The starting design was a 70-residue helical minibinder, modelled with its long third helix lying against a GyrI-like domain-containing protein from Bacillaceae.

Target sequence: MKHTIVERDAFQVAGIKKEISCDNEDKDIQLLWGEATKSGIADLLVQLNNGQINGLLAIYDNYNETQNTWDYWIATQFHGNVPDELSSFEVPPSRWVVFEVHGLIPEAIENVWKQIDSGWLPSNGYETADIASLEVYKEFYPYHSDSYSEIWVPIR

Starting design: MFDEFYDLAESMDDDMTDEDFEEKVEEFEELVEELGLDPESSPSVMFLFIFLYWTYLYKKRQKKKREKKQ

This is the structural model for those sequences.
């Protein structure tokens, strides 16, 4: 898989979040994307982005083993006073494996996650850090065969 | 505008193939054009496409769950 290793200082994200169940993940995520569009949050997030990571973020954080849940975010990197309609949190400083994702989303993203989940990190001598993972949507029109996105996996 | 995309998403059957989904993507593109949205500069188009995709995944997963119960 095409990838690079980057190091980033801590950064703030701002967006909307939902606790999602691993048993109903697809529906919970579908509803959140619908809400973001209907409420005008989509336009707000694009306008707010002012960080080094250029794009819209889908974030998986805070896995709860007892409830089998994640916190899922639709967010952007933003430094400043966060609008009242948004939540925020700070992503800690980390190294990252940045995987290149080429092709139609969401199939292209799913195929890269499948390879990552098959043990790519340990096979290449990396250990995952216990912080958020990111999907970075860099294009407004992501359904071309040559579309580009990224998956950022934190490493120790 | 969201209602039209919601109806498109709800029109998907749980037995659709990936080829059938590609046809829904074509319908999505036509609807974007009909509503005067600019897919190259509108974040709403990206969000609506991701919404359509997650609807497709959800419906396929619900079909698999029903087949396992039989």
């Amino acid at each position: 898989m095409k990838h690079t290793i980057v190091e980033r200082d801590a950064f703030q994200v701002a967006g909307i979040k939902k606790e999602i169940s691993c048993d109903n993940e697809d529906k919970d995520i579908q509803l959140l994307w619908g809400e973001a569009t209907k409420s005008g949050i989509a336009d707000l997030l694009v306008q707010l982005n002012n960080g080094q990571i250029n794009g819209l973020l889908a974030i998986y954080d805070n896995y709860n083993e007892t409830q089998n849940t994640w916190d899922y975010w639709i967010a952007t990197q933003f430094h400043g006073n966060v609008p009242d309609e948004l939540s925020s949190f700070e992503v800690p400083p980390s190294r990252w494996v940045v995987f290149e994702v080429h092709g139609l989303i969401p199939e292209a993203i799913e195929n890269v996650w499948k390879q990552i989940d098959s043990g790519w990190l340990p096979s290449n001598g990396y250990e995952t850090a216990d912080i958020a993972s990111l999907e970075v949507y860099k294009e407004f029109y992501p359904y071309h065969s040559d579309s580009y996105s990224e998956i950022w996996v934190p490493i120790r | 505008m969201f209602d039209e995309f919601y109806d498109l998403a709800e029109s998907m059957d749980d037995d659709m193939t990936d080829e059938d989904f590609e046809e829904k993507v074509e319908e999505f593109e036509e609807l974007v054009e009909e509503l005067g949205l600019d897919p190259e500069s509108s974040p709403s188009v990206m969000f609506l496409f991701i919404f359509l995709y997650w609807t497709y995944l959800y419906k396929k997963r619900q079909k698999k769950k029903r087949e396992k119960k039989q």

From that helix, binder residues M46, F47, I50 and F51 met a largely hydrophobic target surface that included W33, L56, I74 and Y137. Farther along, W54, Y58 and R61 faced the more polar stretch from the target's D26 to Q30. The binder's second helix leaned on target Y143, and F2 of its first helix touched target G34 and K38. The structures here were computed rather than measured, so every effect on binding is a prediction. Each mutant was compared with the parent sequence, meaning the best design up to that point.

The first mutant, E29->A in the second helix, scored above the parent sequence. Alanine still lay against the target's Y143, as glutamate had, and binder F49 picked up a contact with target P142. A small, uncharged side chain may have sat more comfortably beside the aromatic ring. This mutant became the parent sequence.

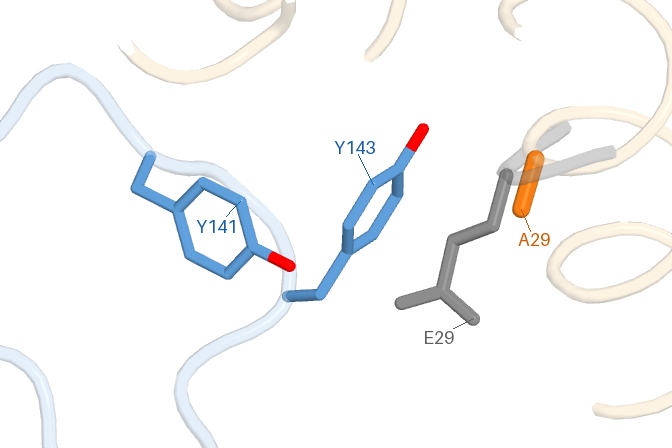
E29->A near target Y141 and Y143, with the old side chain in gray, the new one in orange and target residues in blue. The close-ups each come from a single predicted structure, whose polar contacts are dashed; the text goes by what most predictions agree on, which may be fewer bonds.

S44->A/L48->M, both in the third helix, scored below the parent sequence. Position 44 only grazed the target before and after, while methionine gave up the contact that L48 had made with target T37. Binder F2 also shifted from target G34 and K38 to A42 and D43, and F51 lost target Q30. Either change could have been responsible.

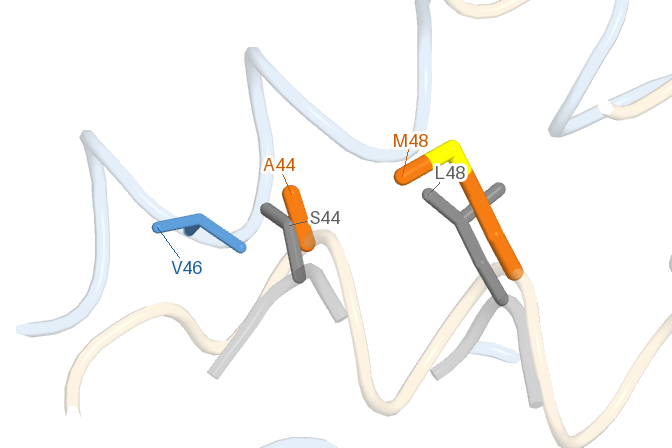
S44->A/L48->M near target V46, with the old binder laid onto the new pose.

With F2->N, the design scored far below the parent sequence. The phenyl ring had covered target G34, T37 and K38, whereas asparagine only brushed T37. Binder Y6 gained a hydrogen bond to the G34 backbone and a contact with K38, but these apparently could not replace a broad nonpolar face.

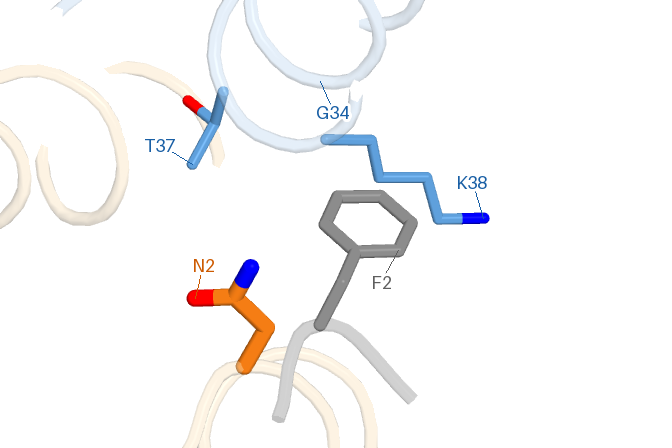
F2->N beside target G34, T37 and K38.

F51->L also scored far below the parent sequence. In the middle of the third helix, F51 had rested on target Q30, W33 and G34, and with leucine the binder could not be placed reliably. Glycine leaves a helix backbone exposed, and a flat ring probably covered that spot better than a branched chain could.

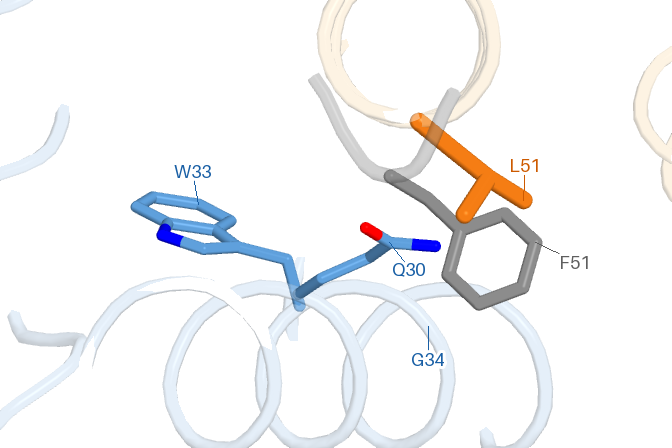
F51->L with target Q30, W33 and G34.

The double mutant F51->Y/Y58->F scored far below the parent sequence. It added a hydroxyl to the ring over target Q30, W33 and G34, and removed one from the ring against target D26 and K27. No dependable model of the complex emerged, and the two effects could not be separated.

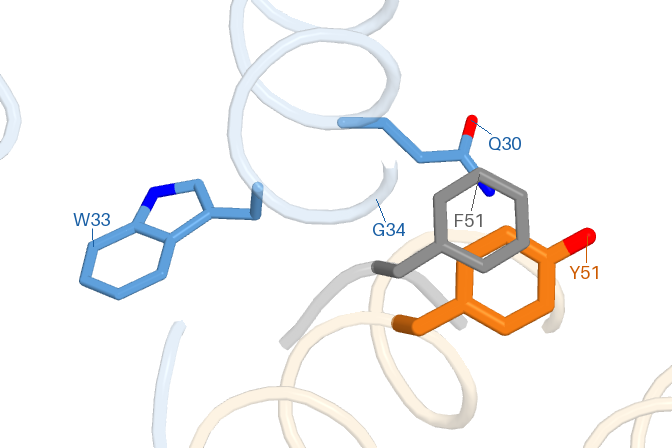
The F51->Y change with target Q30, W33 and G34.

Next came M46->I, which scored below the parent sequence. From early in the third helix, methionine had reached target I105, Y137 and F140. Isoleucine kept Y137 and touched P142 but lost I105 and F140, suggesting that the site suited a longer, more flexible chain.

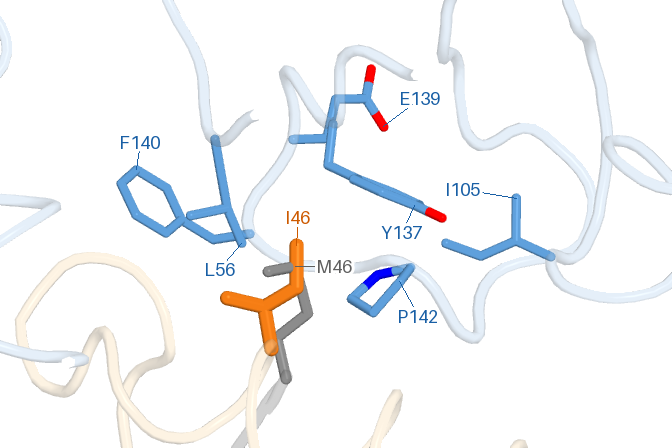
M46->I among target I105, Y137, F140 and P142.

One turn along the helix, I50->T scored far below the parent sequence. Isoleucine had touched target W33, P106 and Y137, and the smaller, polar threonine retained only W33. A new salt bridge between binder R61 and target E110 did not make up for what was probably an underfilled hydrophobic site.

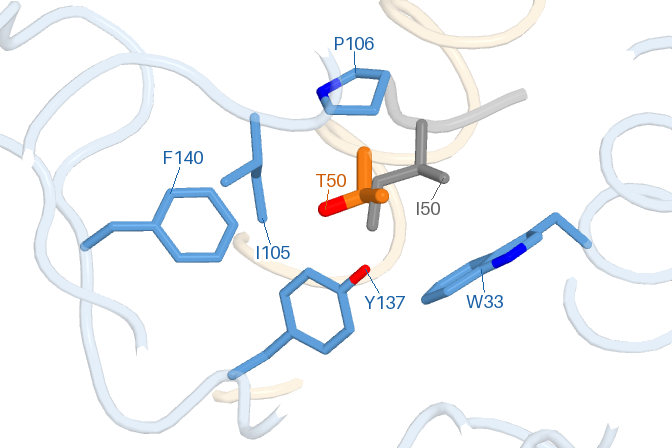
I50->T with target W33, P106 and Y137.

V32->L/F47->W gave a mutant that scored far below the parent sequence. V32, in the second helix, had only skimmed target Y143, while F47 had been nestled among target W33, A36, A42, L56 and I74. The mutant's placement was uncertain. Tryptophan may have been too bulky for that pocket, though the paired change prevented a firm assignment.

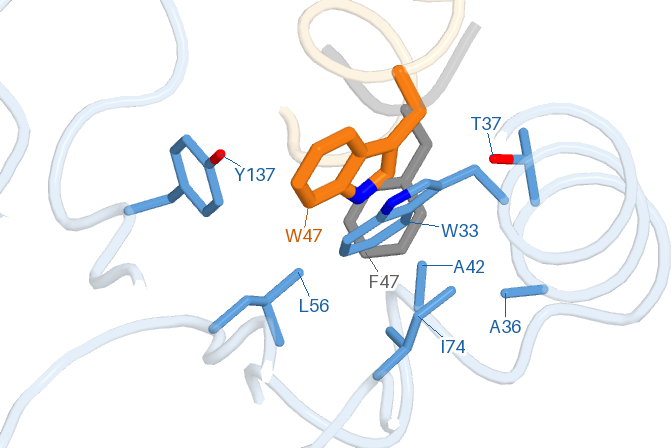
The F47->W change among target W33, A36, A42, L56 and I74.

F51->W scored far below the parent sequence. The indole met the same target residues as phenylalanine, Q30, W33 and G34, and binder F2 lost its contact with G34. The contacts hardly explained so large a drop. Together with the leucine and tyrosine mutants, this suggested a site sensitive to exact shape, where being aromatic was not enough.

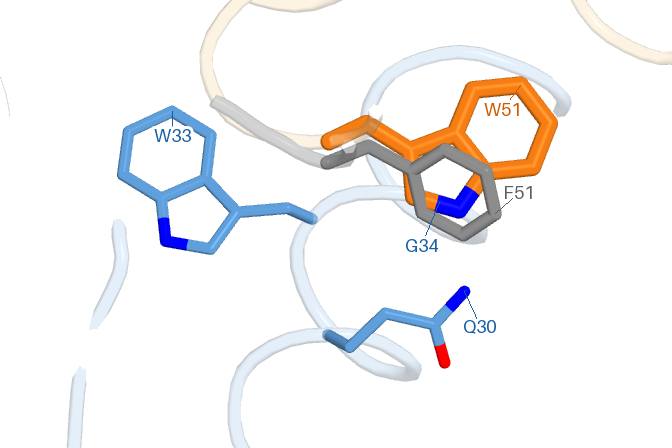
F51->W against target Q30, W33 and G34.

Changing the third helix by T55->F left the design scoring below the parent sequence. Threonine had both touched target Q30 and formed a hydrogen bond with it. Phenylalanine preserved the touch but had no hydroxyl for the bond, the likely source of the cost.

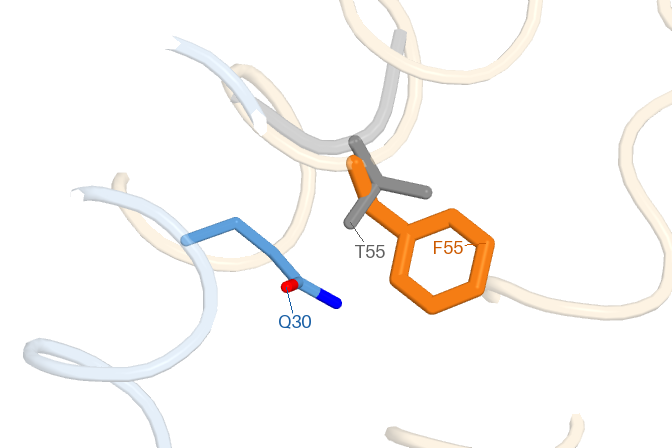
T55->F next to target Q30.

The single change F47->I scored far below the parent sequence. The ring had occupied the pocket lined by target W33, A36, A42, L56 and I74, and without it no convincing binding arrangement was found. Isoleucine is hydrophobic too, but was presumably too short and differently shaped to fill the space.

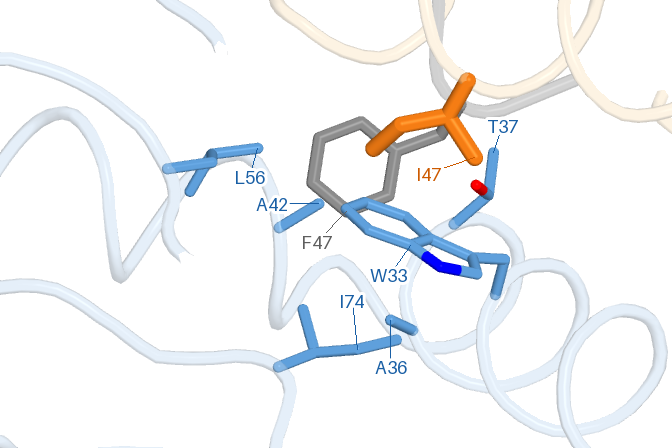
F47->I at the pocket formed by target W33, A36, A42, L56 and I74.

Back in the first helix, F2->I scored far below the parent sequence. With the ring over target G34, T37 and K38 gone, the binder's position could not be modelled with confidence. Since polar asparagine and nonpolar isoleucine had both fared badly, the ring's size and flatness seemed to matter.

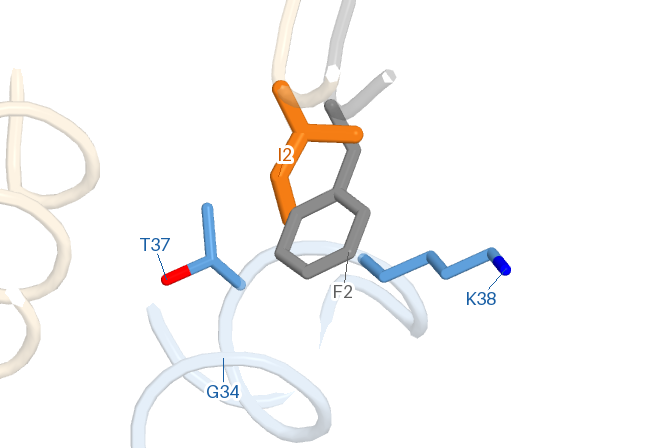
F2->I beside target G34, T37 and K38.

I50->L, a swap between isomers, scored far below the parent sequence. Leucine kept target W33 and P106 but, like threonine, missed Y137. Moving a branch along the side chain had apparently been enough to spoil the fit.

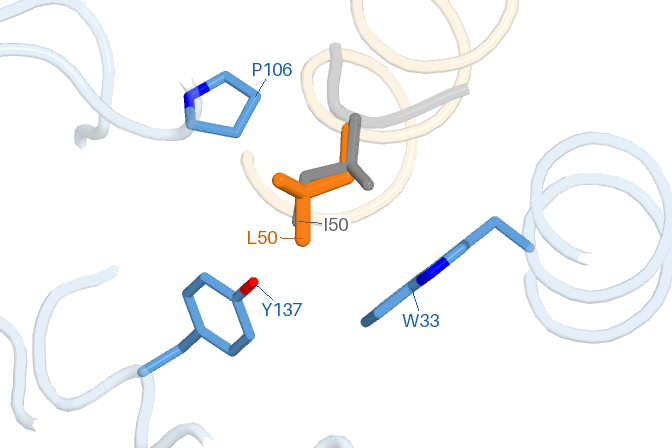
I50->L with target W33, P106 and Y137.

At the same position, I50->M scored above the parent sequence. Methionine held both target W33 and Y137, although P106 dropped out in this model, and binder W54 gained a contact with W33. Of the replacements at position 50, only this one kept Y137, so its unbranched chain probably spanned the two aromatic residues well. The change was carried forward alongside E29->A.

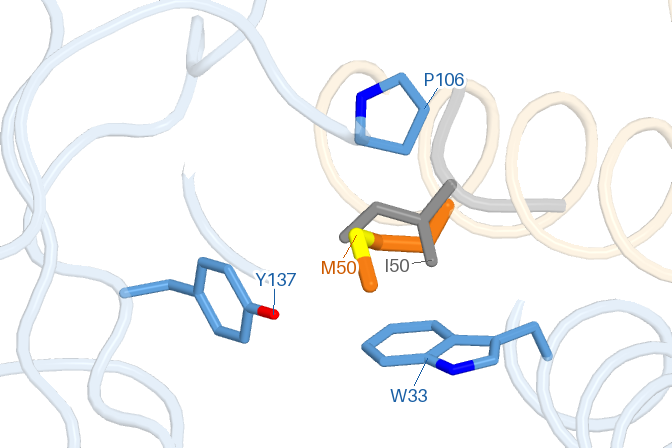
I50->M with target W33, P106 and Y137.

F49->Y/L57->K, both in the third helix, scored above the parent sequence. F49 had touched target I105, P142 and Y143, while tyrosine kept only P142. L57 had merely brushed target D26, P106 and E110, whereas lysine settled against D26, where a positive charge may have suited the acidic surroundings. Elsewhere, binder A29 and P39 gained contact with target Y143 and binder V45 with target P142, while M46 lost its backbone hydrogen bond to target F140. Neither change could be credited alone, and both entered the parent sequence.

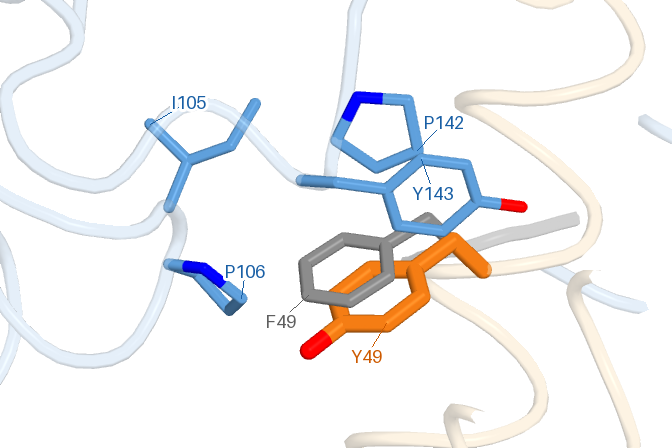
The F49->Y change near target I105, P142 and Y143.

The mutant M12->I/W54->Q scored far below the parent sequence. M12, in a binder loop, had made no consistent contact, but W54 had spread across target D26, I29, Q30 and E110. The complex could no longer be modelled reliably. Losing the large indole was the more plausible cause, although an effect of position 12 on the binder's fold was not excluded.

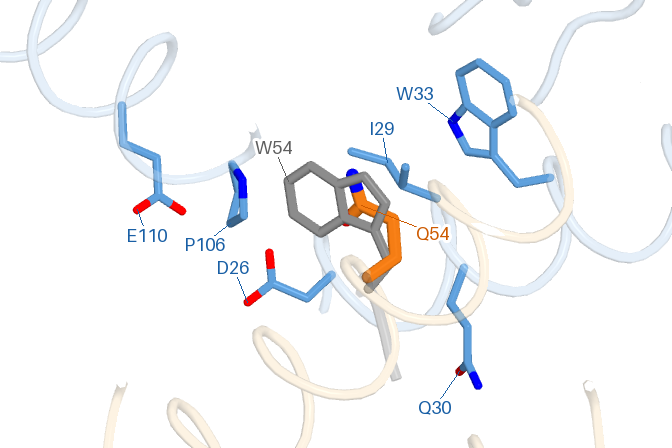
The W54->Q change among target D26, I29, Q30 and E110.

Toward the end of the third helix, R61->I scored below the parent sequence. Arginine had lain against target D26, which isoleucine scarcely reached, and the binder's A29, P39 and E40 lost contacts at target Y141 and Y143. A long, positive side chain was probably the better partner for the aspartate.

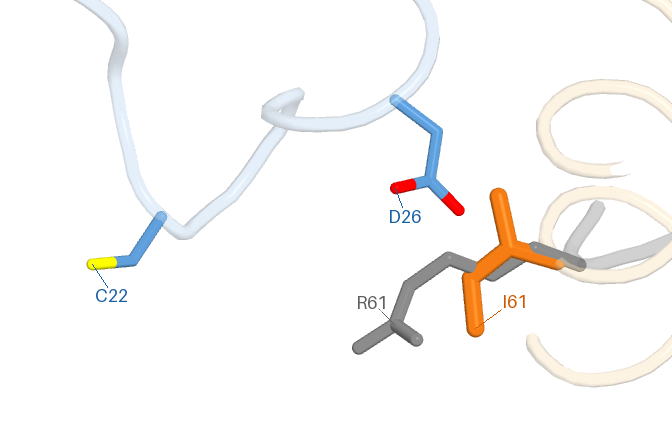
R61->I near target C22 and D26.

M46->H scored below the parent sequence. In this background, methionine had touched target W33, L56, I105, Y137 and F140. Histidine kept Y137 and F140, added P142 and formed a hydrogen bond to the backbone of target E139, but lost the rest, while binder M50 slipped off Y137. As with isoleucine, reduced hydrophobic reach seemed to outweigh the new contacts.

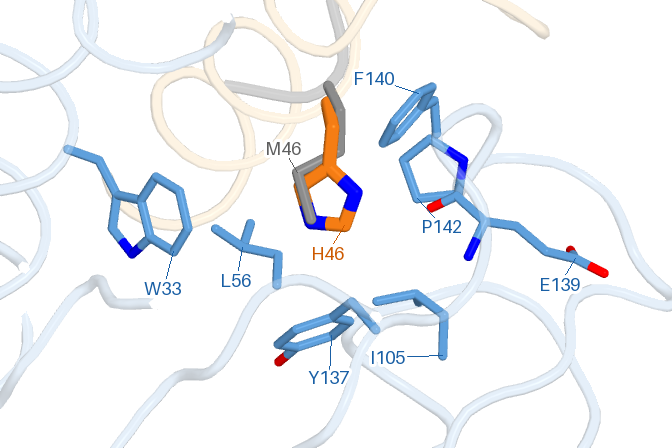
M46->H among target W33, L56, I105, Y137, E139 and F140.

With Y53->A in the third helix, the mutant scored below the parent sequence. Tyrosine had covered target P106, E107 and E110, and alanine retained only P106. Binder D18 also came close to target E107, pairing like charges. Both the lost surface and that repulsion may have contributed.

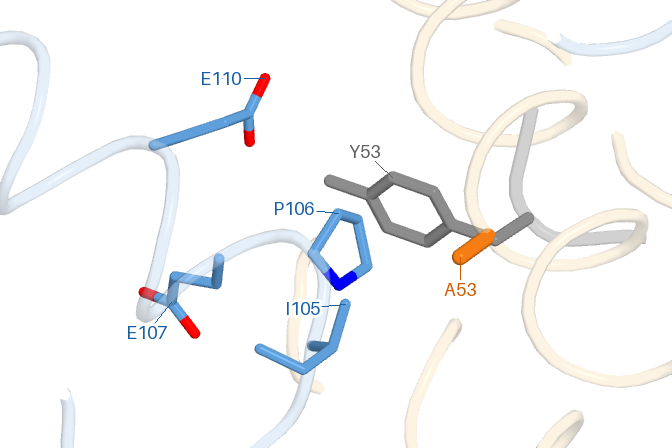
Y53->A beside target P106, E107 and E110.

The best design overall carried E29->A/F49->Y/I50->M/L57->K. It scored far above the starting design, and its interface was predicted with confidence.

Final design: MFDEFYDLAESMDDDMTDEDFEEKVEEFAELVEELGLDPESSPSVMFLYMFLYWTYKYKKRQKKKREKKQ

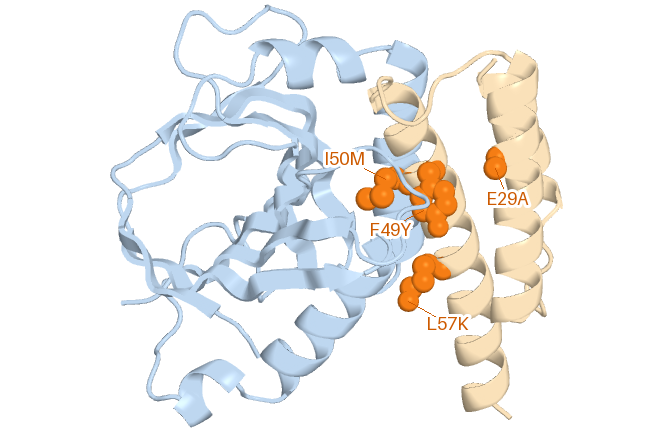
The whole final complex, with the target in pale blue, the binder in pale orange and side chains that differ from the start as orange spheres.

For this target, the predictions favored a binder whose third helix filled the hydrophobic surface with closely fitting side chains. That meant phenylalanine at binder position 47 for the pocket by target W33, L56 and I74, phenylalanines at 2 and 51 over target G34, and flexible methionines at 46 and 50 reaching target W33 and Y137. Around this core, they favored tyrosine at binder position 53 against target P106 and E110, a hydrogen-bonding threonine at 55 for target Q30, arginine at 61 by target D26, and a small alanine at 29 by target Y143. Support for leucine at 48, tyrosine at 49, tryptophan at 54 and lysine at 57 came only from paired changes. The predictions argued against resizing the binder's key phenylalanines, putting branched or polar side chains in place of its core methionines, and trading its polar partners for target D26 and Q30 for purely hydrophobic ones.